Interviewer: The target is the co-chaperone DjlA N-terminal domain-containing protein from Synechococcales, possibly one domain of it: MDSLTAFAAVGFAAVSWDSHFTKAGTRAFRHALDYREPFCRMADGEMIALLDELLELRRSVGAHQMMLEAAKCLTKAQCMTAYAMASELMRSDGPFEPEERRFLDHLAVTLEISKFEAQRIDTVFEIFHASLTLSSTLEATPSVLV

The starting minibinder is: SLEDEYRLRIEVLELAGFIKEKHREAAIALLKEAPNMTPEEVLKLGKELAAEFGGGKPYKQALHAFNAVYQYAKRLQ

Predicted complex (target, then binder):
Amino acid sequence: MDSLTAFAAVGFAAVSWDSHFTKAGTRAFRHALDYREPFCRMADGEMIALLDELLELRRSVGAHQMMLEAAKCLTKAQCMTAYAMASELMRSDGPFEPEERRFLDHLAVTLEISKFEAQRIDTVFEIFHASLTLSSTLEATPSVLV
Amino acid sequence: SLEDEYRLRIEVLELAGFIKEKHREAAIALLKEAPNMTPEEVLKLGKELAAEFGGGKPYKQALHAFNAVYQYAKRLQ
């Protein structure tokens, strides 16, 4: 596969890691491509062909093998970018759960990204996606004035 | 099954924003017929199906979905 297909394969695997698609995850994946050269210049027919190719690959070899094949077609810099995209995508569909952590740990190994590099990327997205909901580590305090 | 395959492909296009939920069943029906049709016939049937959703904006929205099915169907040939 070429490097563009390989990059998109990482994102596709990320949003389909649990064997089904969600509206939020798929929208996030489309957005990540739509704002990135050269994907932002793809005609609808070309995008549809890419999505079909990725679906067929996912179904024939599974997400893990799909990412392994993609890694062979990416430079180190492209692997870093692909990991960053996947790190953000895993936060697109609700709370970040232990299964999503395990997926990203596996992806980092597959893309040959060090723990240090992966942690730096993940920290940025943890900060960016932090909840603005106020929470208490204790029950409501009696001293809170109305 | 072949029915499940067509549904999955249309679901991916719907989630990617090419197809609206209200057009899903018509899009599946069109894709199922496509292997027995020429590309010109698929486009013609897509326009006929789109017209059943109304004129103006409803027509254009439905046609956009069925053109995505046409693009998919071309890959199967």

Designer: Every structure and outcome here is computed, and none rests on a binding measurement.

Interviewer: What does Q71R do, in the binder's fourth helix?

Designer: It is expected to reduce affinity. Q71 lies against the target's G45 and I48, and with arginine the binder has no reliable placement. A longer, charged side chain may fit that spot poorly.

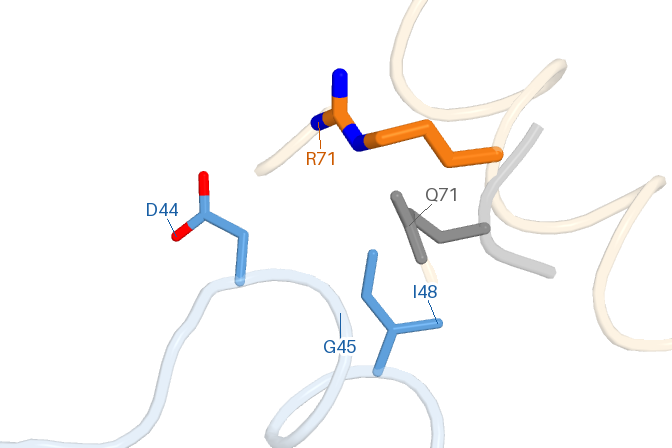
Q71R near the target's D44, G45 and I48, with the old side chain gray, the new one orange and target residues blue. Here and below, any dashes link polar atoms that lie close in one sampled model; a bond that most other predictions lack is treated as absent in the text.

Interviewer: And E5T, in the first helix, with F18K, in the following loop?

Designer: The pair is predicted to be harmful. E5 forms a salt bridge with the target's R59, while F18 nestles against its R30, D44, M47 and I48. The variant gives up both the charge and the ring, and its pose is uncertain. Either loss could be responsible.

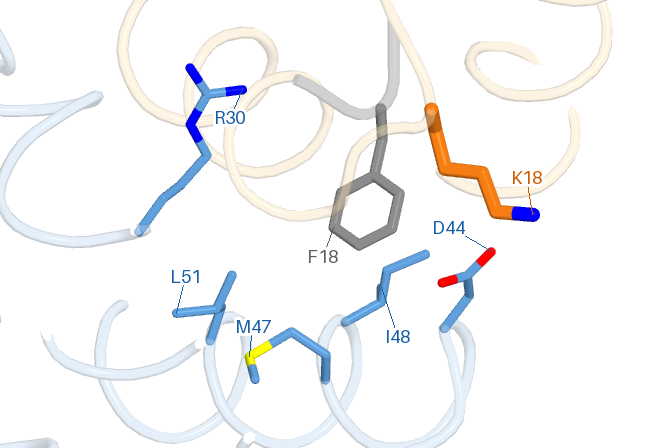
F18K beside the target's R30, D44, M47 and I48.

Interviewer: How about Y72N with R75N, in the fourth helix?

Designer: Affinity is expected to fall. Both original residues hold the target's D52, Y72 by a hydrogen bond and R75 by a salt bridge, and they also cover its I48 and A49, respectively. No convincing complex emerges, perhaps because short, neutral asparagines cannot replace that reach or charge.

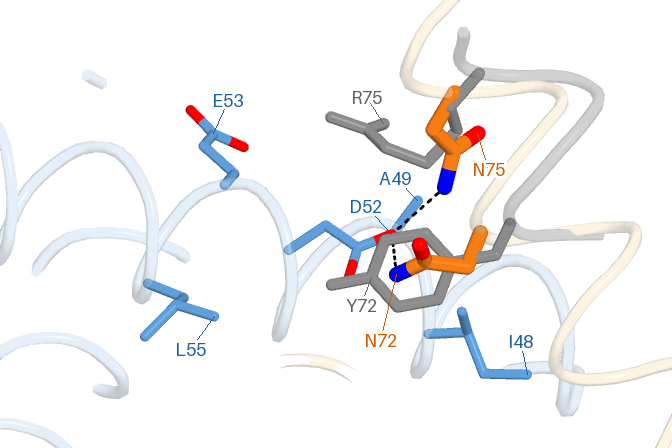
Y72N and R75N near the target's I48, A49 and D52.

Interviewer: What about F18V with R75L?

Designer: These are also predicted to be harmful, and the docking is unresolved. Both replacements are hydrophobic, but valine offers the target's M47 and I48 less surface, and leucine cannot pair with its D52.

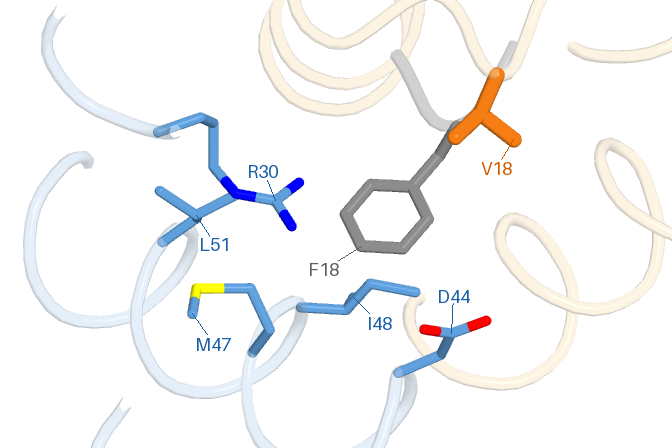
F18V laid onto the earlier pose, by the target's R30, M47 and I48.

Interviewer: And F18V with A68S, in the fourth helix?

Designer: That combination is expected to reduce affinity, so the starting design remains the incumbent. A68 only grazes the target's I48, and the variant has no dependable pose. I suspect the missing F18 ring, though serine's polarity could contribute.

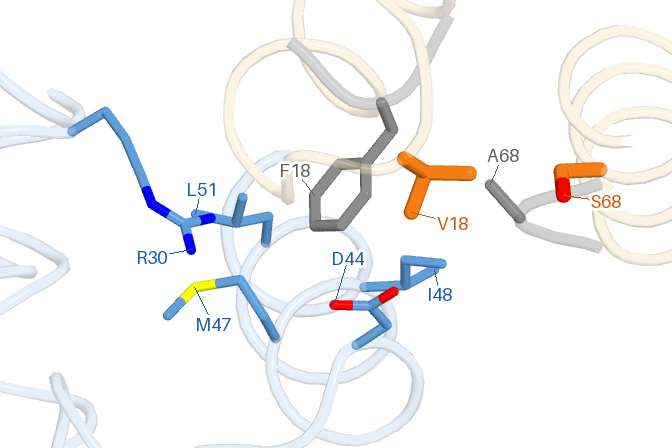
F18V and A68S with the target's R30, M47 and I48.

Interviewer: What happens with E5D and L15Y, both in the first helix?

Designer: They are expected to enhance affinity greatly, and this variant becomes the incumbent. D5 keeps the salt bridge to the target's R59 and still sits near its like-charged E56. L15 lies against the target's F21, K23 and T26; tyrosine retains those, adds T22, and hydrogen-bonds through its backbone to R27. The binder's V12 loses touch with the target's L55. The broader ring plausibly fills its site better, though this pair alone cannot assign credit.

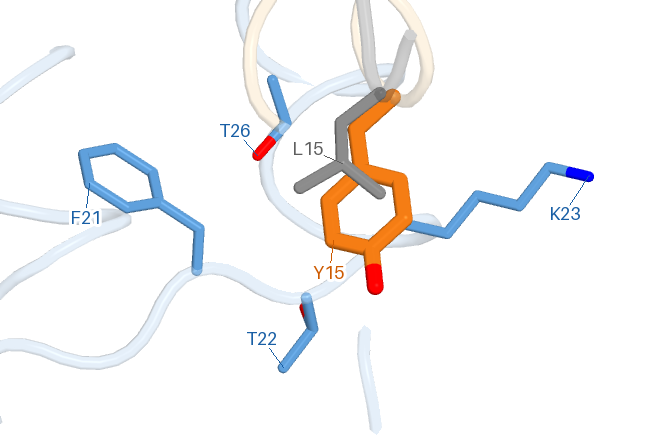
L15Y against the target's F21, T22, K23 and T26.

Interviewer: Next is Y15M with L30F, in the second helix.

Designer: The prediction is strongly harmful, with no trustworthy binding arrangement. Flexible methionine may be a poor substitute for a flat ring against the target's F21 and T26. The binder's L30 has no consistent target contact, but enlarging it could disturb the fold.

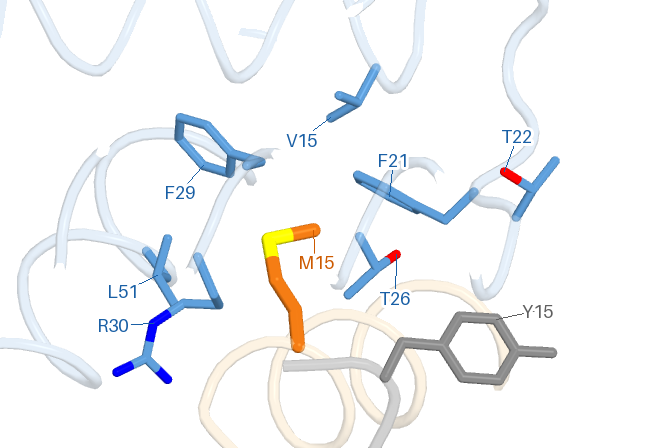
Y15M among the target's F21, T22, T26 and R30.

Interviewer: What does Y15L do alone?

Designer: It is expected to reduce affinity sharply, and the model cannot settle on a pose. This leaves E5D as the only change from the start, so the earlier gain appears to depend on tyrosine and its wider coverage of the target's F21 to R27 stretch.

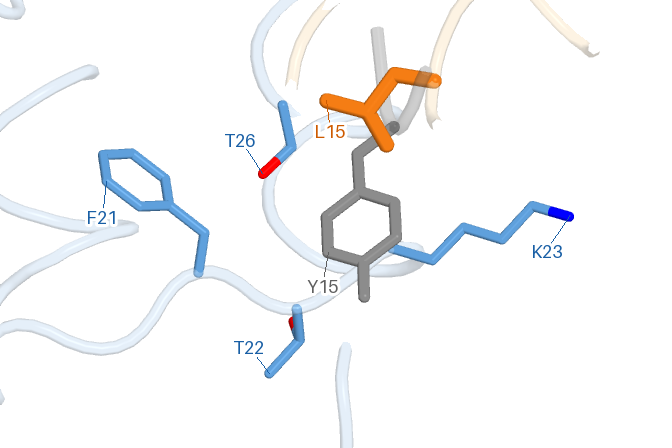
Y15L laid onto the earlier pose, by the target's F21, T22, K23 and T26.

Interviewer: How does F18N with R75Q fare?

Designer: It is predicted to be very harmful. Asparagine puts a small polar group where the ring meets the target's M47 and I48, and glutamine removes the charge facing its D52. With the placement in doubt, I cannot separate those effects.

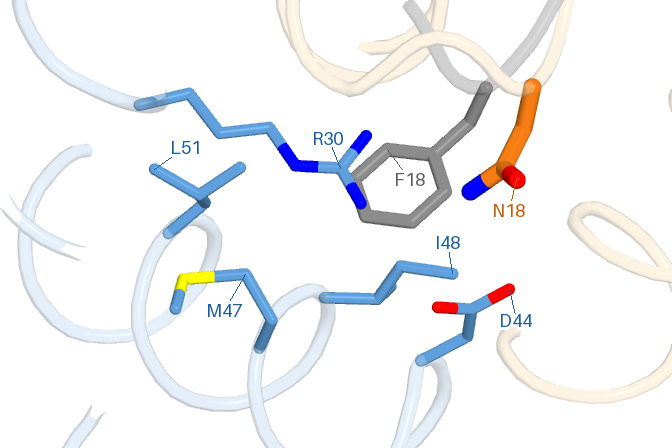
F18N laid onto the earlier pose, by the target's R30, M47 and I48.

Interviewer: And G17V, in the loop?

Designer: A large drop in affinity is expected. G17 just brushes the target's R27 and R30, yet valine leaves no credible pose. Glycine may permit a backbone turn that valine resists, or there may be no room for a side chain.

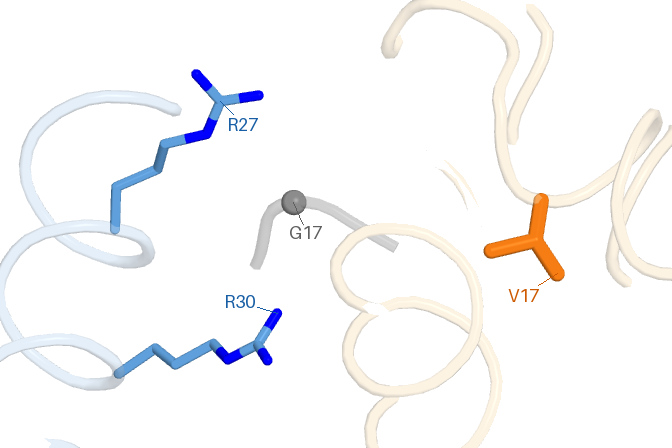
G17V laid onto the earlier pose, by the target's R27 and R30.

Interviewer: What about L13V with A16L, in the first helix?

Designer: Together they are predicted to be severely harmful. L13 rests on the target's I48, and the backbone of A16 hydrogen-bonds to its R30. The variant's position is unclear; valine might fall short of I48, or leucine might crowd the close approach to R30.

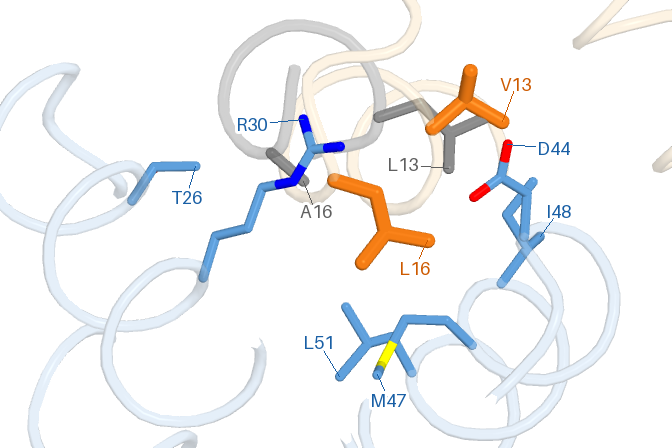
L13V and A16L near the target's T26, R30 and I48.

Interviewer: What does A68I do?

Designer: It is predicted to be helpful, and is carried forward in the new incumbent. Like alanine, isoleucine only skims the target's I48, so the contacts don't explain the gain. Extra hydrophobic bulk might support the binder's own packing.

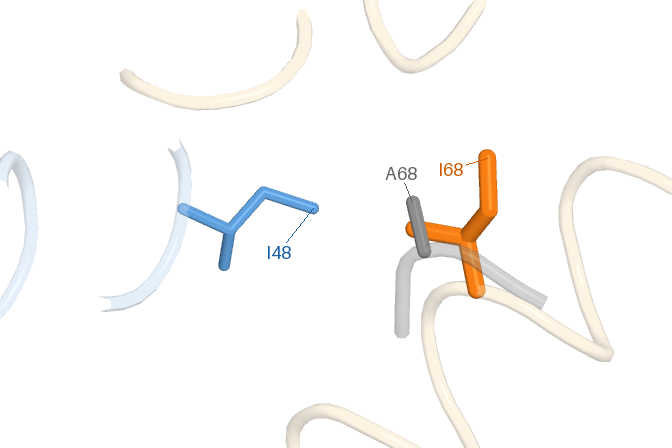
A68I beside the target's I48.

Interviewer: And H64F, also in the fourth helix?

Designer: That is expected to reduce affinity. H64 has no persistent target contact, whereas phenylalanine lightly touches the target's D44. A nonpolar ring offers a carboxylate little, but so faint a contact hardly establishes the cause.

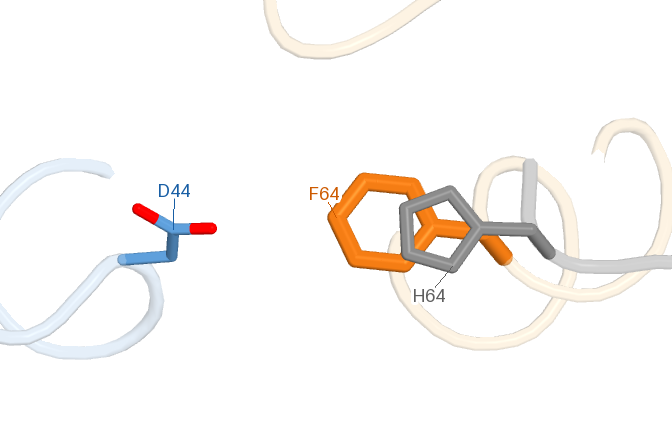
H64F beside the target's D44.

Interviewer: How about E14K with A16S, in the first helix?

Designer: They are predicted to be highly harmful. Lysine loses the glancing contact E14 makes with the target's R27, possibly through charge repulsion, while serine preserves the backbone hydrogen bond to its R30. The binder shifts: D5 gains contact with the target's R59, and R9 and V12 with its L55. R9 moves away from that like-charged R59 but loses its salt bridge to the target's D52, and Y72 leaves the target's I48. Those losses may outweigh the gains, and either mutation could drive them.

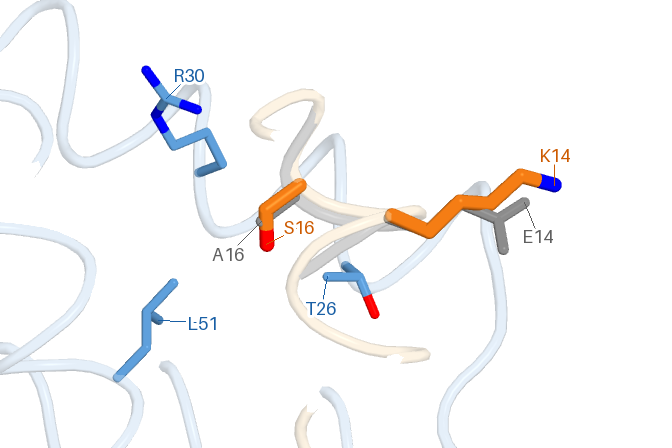
E14K and A16S near the target's T26, R30 and L51.

Interviewer: What about Y15L with H64F?

Designer: Affinity is expected to fall steeply, and no pose is well supported. Each mutation is already predicted to be harmful separately, and the new ring at 64 does not appear to compensate for losing tyrosine against the target's F21 and T22.

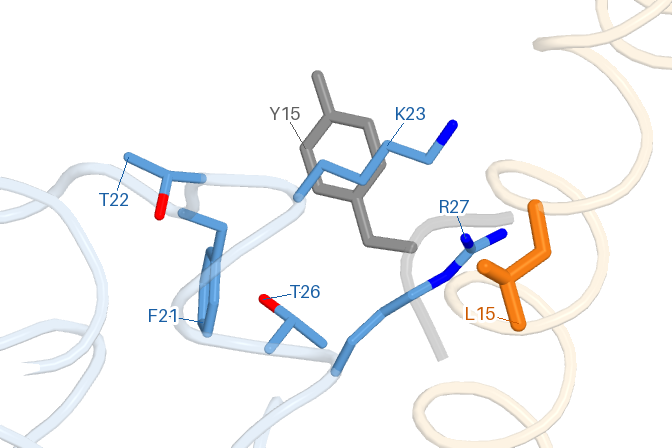
Y15L laid onto the earlier pose, by the target's F21, T22, K23 and T26.

Interviewer: And L8I, in the first helix, with F18Y?

Designer: This variant is predicted to be harmful. L8 touches the target's F21 and L55, but isoleucine keeps only L55. Y18 preserves the phenylalanine's contacts and adds a hydrogen bond to the target's R30. Losing F21 may be the cost, or the hydroxyl may give up more favorable bonds with water.

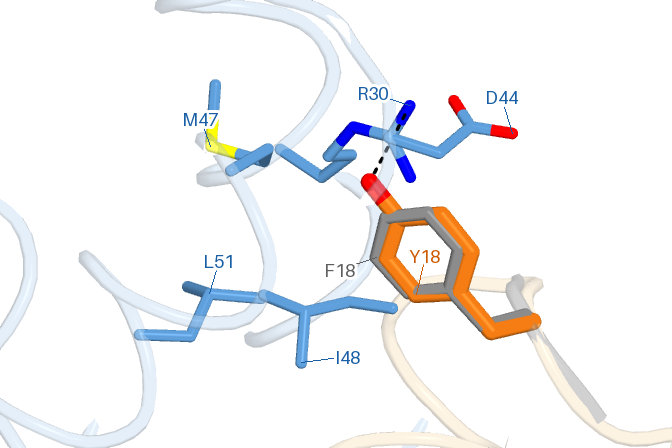
F18Y against the target's R30, D44, M47 and I48.

Interviewer: What does Y15L do by itself with I68 present?

Designer: It is again expected to reduce affinity greatly, leaving the binder without a clear placement. I68 does not seem to make up for the tyrosine's contacts with the target's F21, T22, K23 and T26, so Y15 stays.

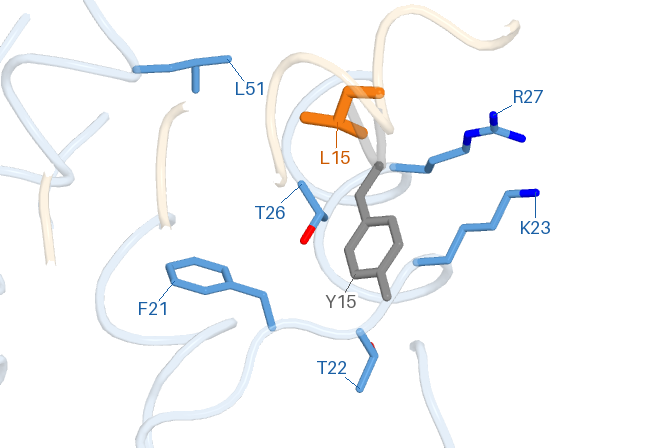
Y15L laid onto the earlier pose, by the target's F21, T22, T26 and R27.

Interviewer: Which design comes out best overall?

Designer: The one carrying E5D, L15Y and A68I, which has a confidently modelled interface and is expected to bind far better than the start: SLEDDYRLRIEVLEYAGFIKEKHREAAIALLKEAPNMTPEEVLKLGKELAAEFGGGKPYKQALHAFNIVYQYAKRLQ

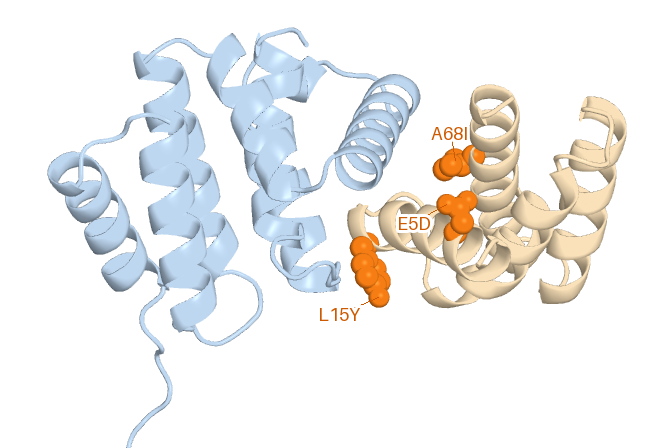
The final complex, with the target pale blue, the binder pale orange and the side chains changed from the start as orange spheres.

Interviewer: So what does this target want from a binder?

Designer: The predictions most clearly favor tyrosine at binder position 15, spread across the target's F21, T22, K23 and T26. They also favor glycine at 17 and isoleucine over alanine at 68.

The best model has hydrophobic L8 and V12 against the target's F21, L13 against its I48, and aromatic F18 across its R30, D44, M47 and I48, with small A16 bonding to R30 through the backbone. The binder's R9, Y72 and R75 converge on the target's acidic D52, while R9 also pairs with the target's E56, and D5 with its R59. Support for these positions is less direct, coming from contacts and paired mutations.

The predictions argue against leucine at 15, valine at 17, arginine at 71 and phenylalanine at 64, and, more tentatively, against removing the ring at 18 or the positive charge at 75.